Substitutions in a nanobody against a DUF7344 domain protein

The target is a DUF7344 domain-containing protein from unclassified Candidatus Nanohaloarchaea: MSLDDTLRLLADEKRRDMLYALEKSDSDSFTYSEVIDALREGGEEMEDYRERLRLEMSHVHLPKMEVNGVVDYDESSEVITYESNEEIRELLGFVEELD

The starting nanobody is: EVQLVESGGGLVQPGGSLRLSCAASGRTSSLAIMAWFRQAPGQEREFVAGIILRTGRTLYADSVRGRFTNSRDNSKNTLYLQMNSLRAEDTAVYYCAAIELTLSGDNYDLSIRYYWGQGTLVTVSS

Predicted starting complex, target first:
Amino acid sequence: MSLDDTLRLLADEKRRDMLYALEKSDSDSFTYSEVIDALREGGEEMEDYRERLRLEMSHVHLPKMEVNGVVDYDESSEVITYESNEEIRELLGFVEELD
Amino acid sequence: EVQLVESGGGLVQPGGSLRLSCAASGRTSSLAIMAWFRQAPGQEREFVAGIILRTGRTLYADSVRGRFTNSRDNSKNTLYLQMNSLRAEDTAVYYCAAIELTLSGDNYDLSIRYYWGQGTLVTVSS
């Protein structure tokens, strides 16, 4: 995976938040619900919001992450497998410190 | 606004070593990353090695890990690539890149801007 591809993957704030959640976990396998729960801050519990996140994740973010070899995912089981990536870790840390 | 000048390319035998340099000048304060990319004939440009300027952390493509080392001088305006244990597949034009990253204030999307040098040819051949 090239640096350019990695930076483009990190361009979207929600995708950065997904990757941060995946990197912080001790597990390499996640359900869609687990990732959606990690993206929710401040206690937002509306079912419509959860469904919009699920659709955006499954149709936009997971495909881009899979094409770059960062995740594998299965829509029927709603399971995501994450492969830890040193470039992602280092660049996420940098982007989080941008002012 | 940012100028990059590479040097150090040449012909070297397999197993040999070569050191590339990249001098950056101009408006360098906004740069986040300096990196080396390479492009072999008929192939897409690929990432080789990079350094995050703020922290000094280095990043490497798997194909060069353990053989290539990024470093910079104390002024942090010159990036070096030490290439050891060179192989025929390392033959390429090597480009220095400087990368500016900014966050949009409205939606926090990351803007990515590249500045490129002209490239220096490395040929690994018997």

The site is mostly helical. The target's Leu3, Leu7, Ala11, Leu91, Phe94, Val95 and Leu98 offer a nonpolar surface, accompanied by charged residues such as Asp4, Asp12, Glu13, Arg16, Glu90 and Glu97. All structures here are modeled, and every effect on binding is a prediction, not a measurement.

Numbering runs sequentially along each chain and follows no antibody scheme. Substitutions are always in the nanobody, and each variant is built on and compared with the current lead, the best design up to that point.

Variant 1. Arg54Lys + Thr55Arg + Leu103Ile. In CDR2, Arg54 forms a salt bridge with target Glu97 and Thr55 has no lasting contact, while Leu103 in CDR3 rests on target Leu98. The combination is predicted to stabilize the complex and becomes the current lead. Lys54 now lies against target Phe94, and Ile103 stays on Leu98. Arg55 pairs with the target's Glu90 and Glu97, hydrogen-bonds to the Gly93 backbone and leans on Phe94. Its long, cationic side chain plausibly suits this mix of acidic and nonpolar groups, though its share of the gain is not isolated.

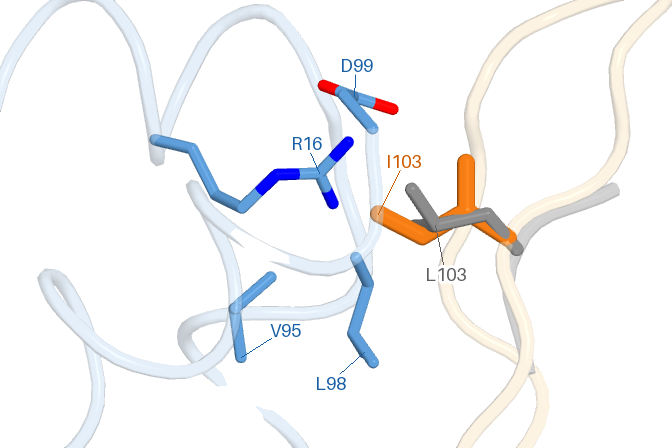
Leu103Ile near target Leu98 and Asp99, with the old side chain gray, the new one orange and target residues blue. Each close-up shows one of several predicted models, with close polar atoms joined by dashes; the discussion ignores those that don't recur across predictions.

Variant 2. Ile99Leu + Ile103Met. These CDR3 isoleucines touch target Leu7 and Leu98, respectively. The pair is predicted to destabilize the complex severely, leaving no reliable binding arrangement. Both replacements are hydrophobic, so the loss of a β-branched shape may matter at one or both positions.

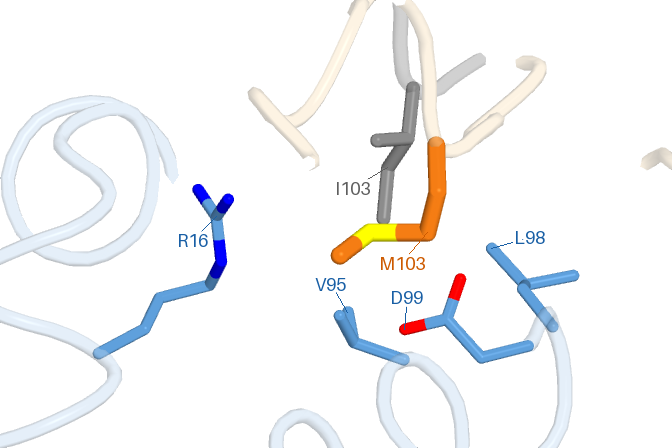
Ile103Met near target Val95, Leu98 and Asp99.

Variant 3. Lys54Arg + Ile112Leu. Lys54 contacts target Phe94, and Ile112 in CDR3 contacts target Leu7. Strong destabilization is predicted, and the nanobody can no longer be placed with confidence. Arg54 was accommodated in the starting design, which casts suspicion on Leu112, but arginine might also fit poorly beside the newer Arg55.

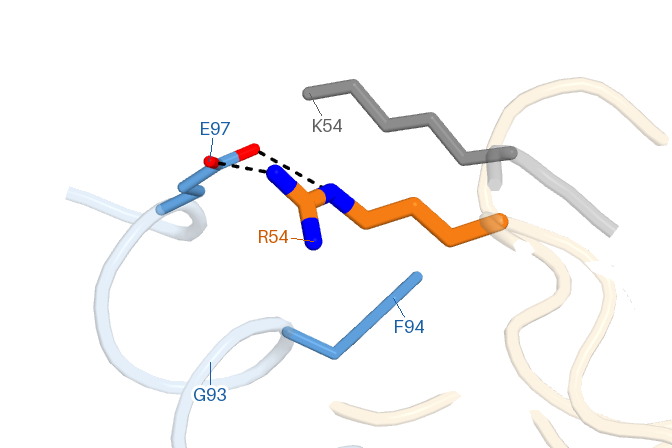
Lys54Arg near target Gly93, Phe94 and Glu97.

Variant 4. Tyr108Asn + Tyr114His. In CDR3, Tyr108 lies against target Glu13 and hydrogen-bonds through its backbone to Arg16, while Tyr114 hydrogen-bonds to target Asp4. Predicted stability is essentially unchanged, so the current lead stays. Asn108 keeps the backbone bond and adds a hydrogen bond to Glu13, and His114 still bonds to Asp4. Smaller polar residues seem able to do the same work here.

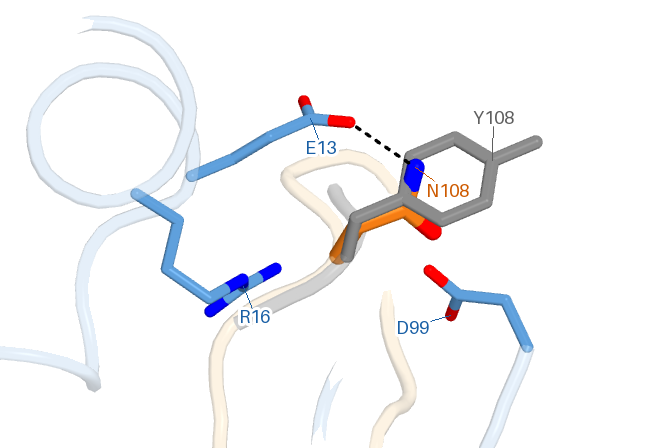
Tyr108Asn near target Glu13 and Arg16.

Variant 5. Arg55Thr + Tyr114Ser. Arg55 links the target's Glu90 and Glu97, and Tyr114 reaches its Asp4. Together the substitutions are predicted to destabilize the complex greatly, with no dependable structure to inspect. Threonine lacks arginine's charge and serine lacks tyrosine's reach, so polar contacts are probably lost in both loops.

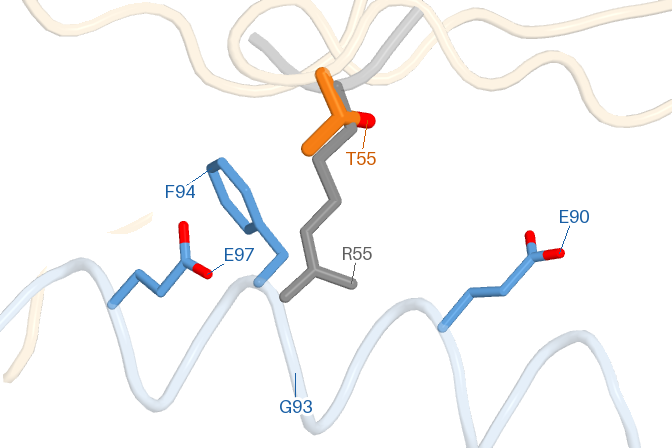
Arg55Thr near target Glu90, Phe94 and Glu97.

Variant 6. Ile52Tyr + Leu110Gly + Tyr114Phe. Ile52 in CDR2 sits against target Glu90, Leu91 and Phe94. Leu110 in CDR3 touches target Ala11 and Val95 and makes a backbone-to-backbone hydrogen bond with Ala11, while Tyr114 bonds to target Asp4. The prediction is a sharp destabilization, and the binding mode becomes uncertain. Added bulk at 52, a vacated space at 110 and a missing hydroxyl at 114 could each contribute.

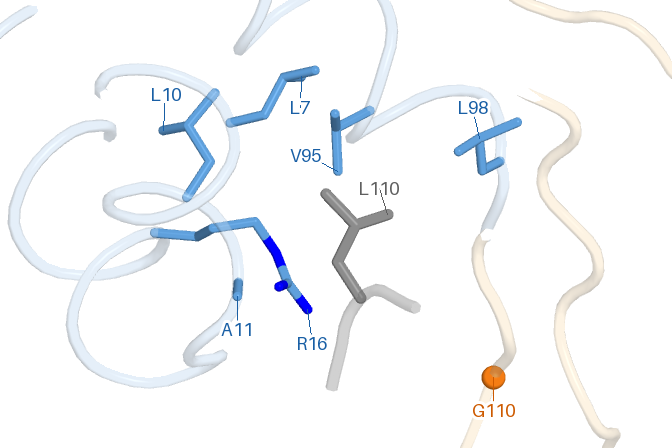
Leu110Gly, overlaid on the earlier design's pose, near target Leu7, Ala11 and Val95.

Variant 7. Ala32Ser + Asp109Asn. Ala32 in CDR1 touches target Phe94, and Asp109 in CDR3 sits close to the like charge of target Asp12. This variant is predicted to stabilize the complex and takes over as the current lead. Ser32 stays on Phe94, and Asn109 hydrogen-bonds to the backbone of target Glu13, although Tyr114 loses its bond to Asp4. Replacing a repelled carboxylate with a neutral amide is a likely reason for the gain, but serine may also help.

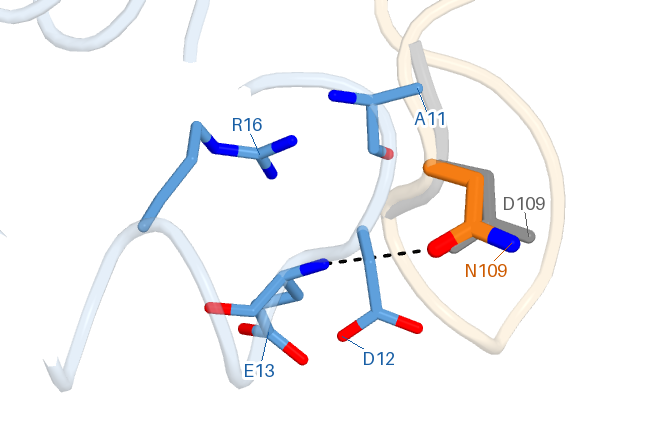
Asp109Asn near target Asp12 and Glu13.

Variant 8. Leu59Val + Ile99Phe + Leu110Trp. Leu59 in CDR2 contacts target Glu86, Glu90 and Leu91. Ile99 meets target Leu7, and Leu110 meets Ala11 and Val95. The set is predicted to destabilize the complex heavily, and no trustworthy placement emerges. The large rings may crowd the space between CDR3 and the target, while valine shortens the reach of position 59.

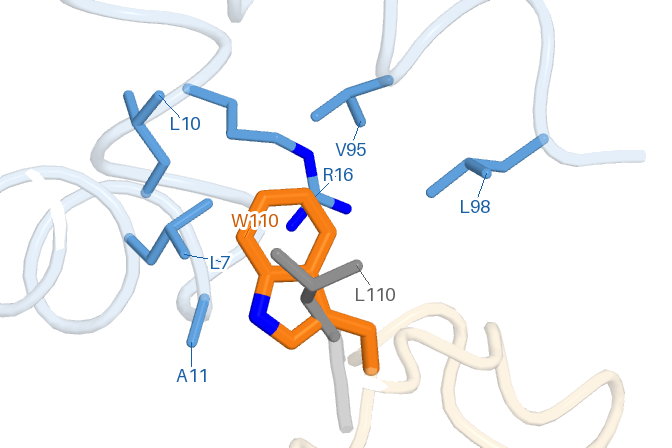
Leu110Trp near target Ala11, Val95 and Leu98.

Variant 9. Arg57His + Leu110Tyr. Arg57 in CDR2 forms a salt bridge with target Glu90, and Leu110 rests on target Ala11 and Val95. The complex is predicted to be destabilized. His57 touches Glu90 without the salt bridge. Tyr110 keeps leucine's contacts, extends to target Arg16 and Leu98, and hydrogen-bonds to target Asp99. Elsewhere, the nanobody's Leu59 and Arg65 lose hold of target Glu86. The gains around tyrosine apparently fail to offset losses on the CDR2 side.

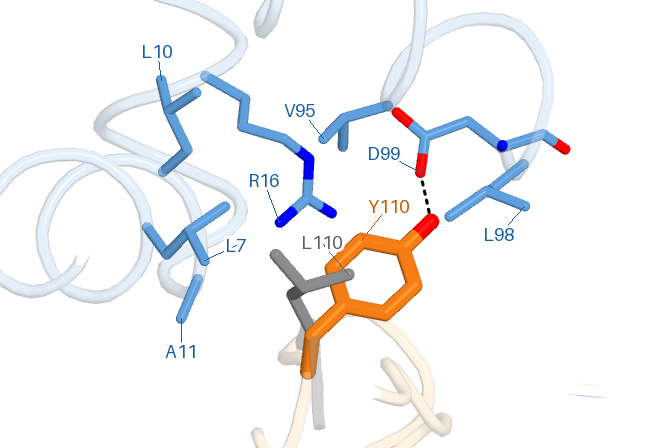
Leu110Tyr near target Ala11, Arg16, Val95, Leu98 and Asp99.

Variant 10. Leu110Pro + Tyr114Asp. Leu110 has its backbone bond to target Ala11, whereas Tyr114 now only grazes target Asp4 and Leu7. A large destabilization is predicted, with the nanobody's position left unresolved. Proline restricts the backbone and has no amide hydrogen to donate, which could disrupt the pairing with Ala11. Asp114 may also be repelled by Asp4.

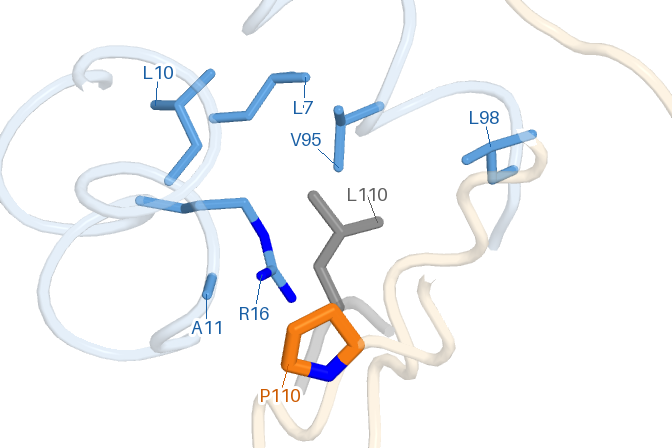
Leu110Pro, overlaid on the earlier design's pose, near target Ala11 and Val95.

Variant 11. Leu101Asn + Leu110Phe. Leu101 in CDR3 spans target Leu7 and Phe94, and Leu110 spans target Ala11 and Val95. These substitutions are predicted to destabilize the complex drastically and yield no convincing arrangement. An amide is probably a poor partner for the nonpolar surface at 101, and a rigid ring may fit less well than leucine at 110.

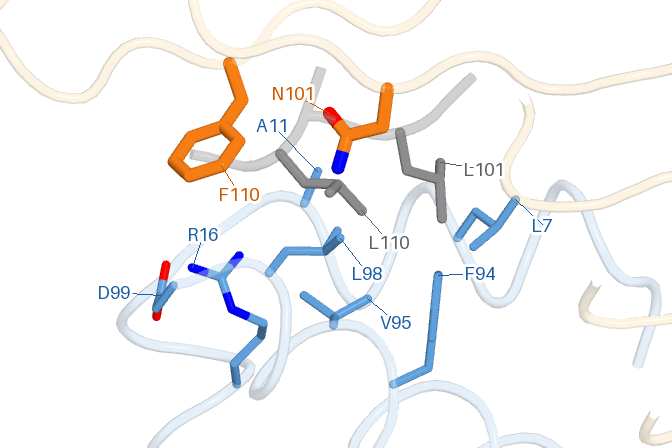
Leu101Asn + Leu110Phe, overlaid on the earlier design's pose, near target Leu7, Ala11, Phe94 and Val95.

Variant 12. Asn107Thr + Tyr108Gly. Asn107 in CDR3 only brushes target Glu13, while Tyr108 lies against it and bonds through its backbone to target Arg16. The pair is predicted to stabilize the complex and is carried forward in the current lead. Thr107 remains marginal, and Gly108 keeps just the backbone bond. The contacts do not explain the gain, though glycine might let the loop settle with less strain.

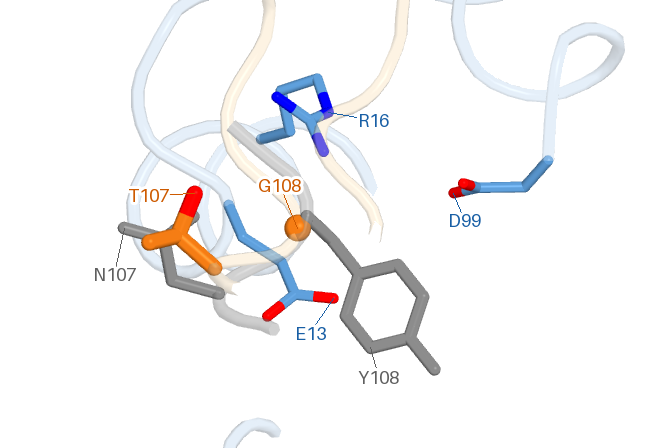
Asn107Thr + Tyr108Gly near target Glu13 and Arg16.

Variant 13. Ile103Asp + Tyr114Trp. Ile103 now touches both Leu98 and Asp99 of the target, and Tyr114 skims its Asp4 and Leu7. Here the complex is predicted to be strongly destabilized. Trp114 makes fuller contact with Asp4 and Leu7, but Asp103 gives up Leu98 and sits near the negative charge of Asp99. Trading a hydrophobic contact for repulsion is the likelier cause.

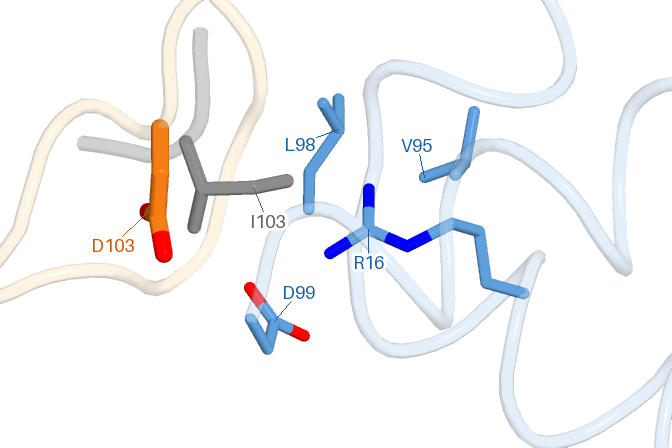
Ile103Asp near target Leu98 and Asp99.

Variant 14. Arg57Phe + Gly105Pro. Arg57 pairs with target Glu90, and Gly105 in CDR3 has no persistent target contact. The variant is predicted to stabilize the complex, making it the current lead. Phe57 spreads across target Glu86, Glu87 and Glu90, presumably over the nonpolar parts of their side chains. The nanobody's Phe37 gains contact with target Asp4, and its Phe47 and Leu59 reach target Met1, although Leu59 and Arg65 leave Glu86. Broader packing may outweigh the lost salt bridges. Pro105 stays clear of the target but could help by stiffening the loop.

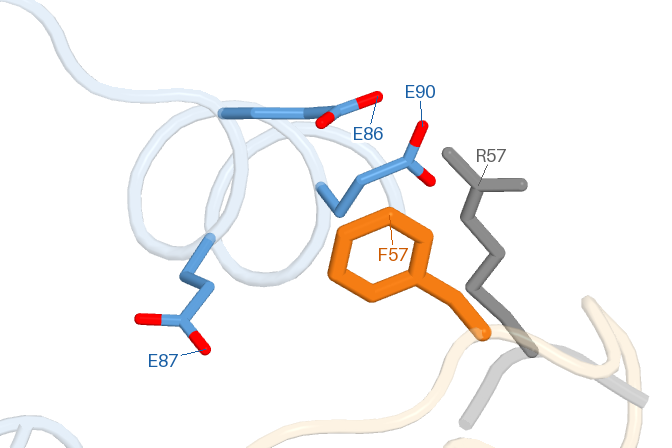
Arg57Phe near target Glu86, Glu87 and Glu90.

Variant 15. Phe57Tyr + Leu101Val. Phe57 covers target Glu86, Glu87 and Glu90, and Leu101 contacts target Leu7 and Phe94. The prediction shows no appreciable change in stability, and the current lead is kept. Tyr57 retains Glu86 and Glu90, while Val101 keeps Phe94 and exchanges Leu7 for Leu98. Preserving an aromatic ring at 57 and a hydrophobic side chain at 101 appears sufficient.

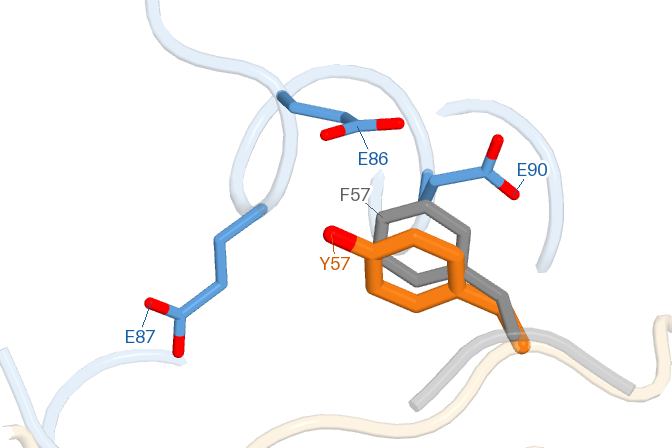
Phe57Tyr near target Glu86, Glu87 and Glu90.

Variant 16. Ile52Ala + Phe57Ile. Ile52 lies against target Glu90, Leu91 and Phe94, and Phe57 against Glu86, Glu87 and Glu90. The two are predicted to destabilize the complex substantially. Ala52 reaches only Phe94 and Ile57 only Glu90, and the framework loses its contacts with target Met1 and Asp4. Shrinking both side chains probably leaves CDR2 loosely packed.

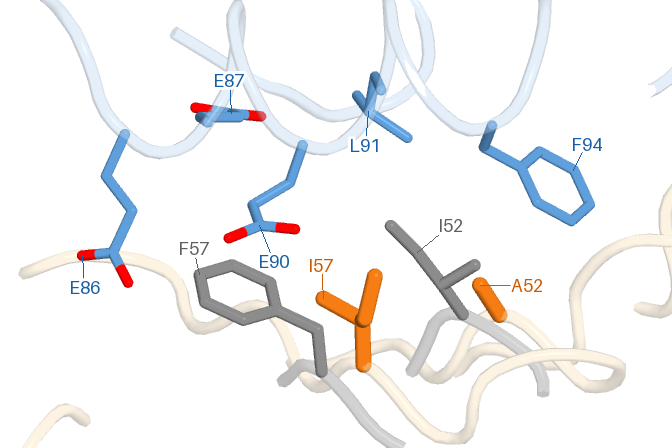
Ile52Ala + Phe57Ile near target Glu86, Glu87, Glu90, Leu91 and Phe94.

Variant 17. Ile52Leu + Phe57Val + Thr107Val. Ile52 and Phe57 share target Glu90, with the former also on Leu91 and Phe94, while Thr107 hardly meets target Glu13. Destabilization is predicted. Leu52 preserves isoleucine's partners and Val107 stays peripheral, but Val57 touches only Glu90, and the framework again slips from target Met1 and Asp4. This points to the missing ring, without isolating it.

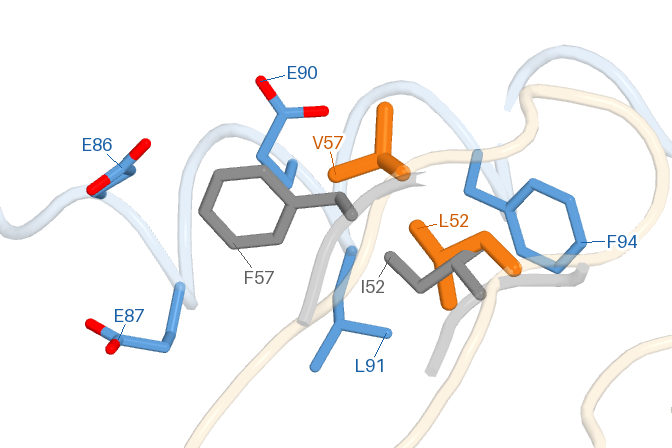
Ile52Leu + Phe57Val near target Glu86, Glu87, Glu90, Leu91 and Phe94.

Variant 18. Arg55Ile + Phe57Ala. Arg55 makes salt bridges with target Glu90 and Glu97, and Phe57 covers Glu86, Glu87 and Glu90. This combination is predicted to destabilize the complex. Ile55 scarcely reaches Glu90, and Ala57 retains that residue alone. Losing both charge pairing and ring coverage probably loosens the grip on this acidic helix.

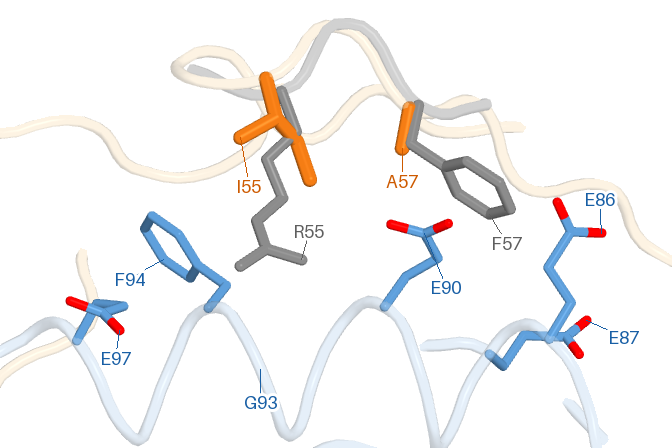
Arg55Ile + Phe57Ala near target Glu86, Glu87, Glu90 and Glu97.

Variant 19. Ile33Tyr + Tyr114Asn. Ile33 in CDR1 nestles against target Leu3 and Leu7, and Tyr114 lightly touches target Asp4 and Leu7. The complex is predicted to be severely destabilized, and its geometry is no longer well defined. Since position 114 contributes little contact, an oversized tyrosine at 33 is the more plausible cause.

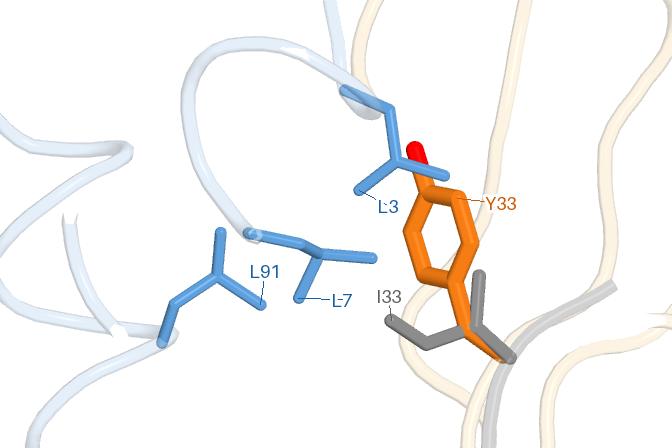
Ile33Tyr near target Leu3, Leu7 and Leu91.

The best design overall is variant 14: EVQLVESGGGLVQPGGSLRLSCAASGRTSSLSIMAWFRQAPGQEREFVAGIILKRGFTLYADSVRGRFTNSRDNSKNTLYLQMNSLRAEDTAVYYCAAIELTISPDTGNLSIRYYWGQGTLVTVSS

It carries Ala32Ser + Arg54Lys + Thr55Arg + Arg57Phe + Leu103Ile + Gly105Pro + Asn107Thr + Tyr108Gly + Asp109Asn. Its interface is modeled with confidence, and it is predicted to form a far more stable complex than the starting nanobody.

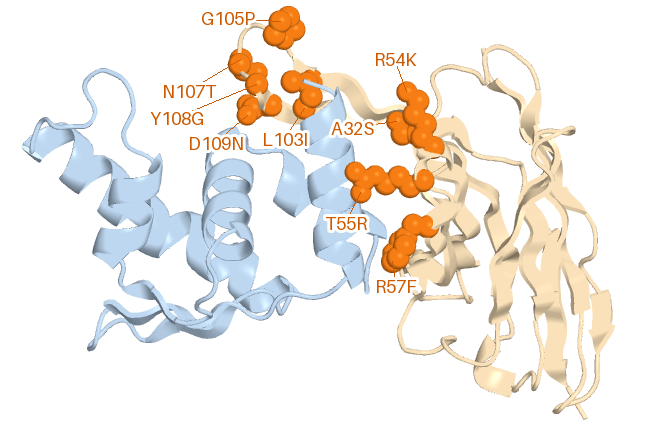
The final complex, with the target pale blue, the nanobody pale orange and side chains that differ from the start as orange spheres.

Because the substitutions came in groups, preferences at single positions are inferences. Over the target's nonpolar surface, the predictions favor medium-sized aliphatic side chains: Ile33, Ile99 and Ile112 on Leu7, Ile52 on Leu91 and Phe94, leucine or valine at 101 on Phe94, and Ile103 on Leu98. They also favor Leu110 on the target's Ala11 and Val95, since every variant replacing it fares worse.

Along the acidic helix, the predictions favor Arg55 between target Glu90 and Glu97, with phenylalanine or tyrosine at 57 lying over Glu86 and Glu90. Near target Asp12, Glu13 and Arg16, they favor neutral Asn109 and a backbone hydrogen bond from position 108, which needs no large side chain. The framework completes the modeled interface, with Phe47, Tyr60 and Asp62 at target Met1, Phe37 at Asp4 and Arg65 at Glu87.

The predictions argue against acidic residues facing the target's Asp4, Asp12 or Asp99, bulky rings at nanobody positions 33, 52, 99 and 110, and side chains at 52, 55 or 57 too short to maintain their contacts.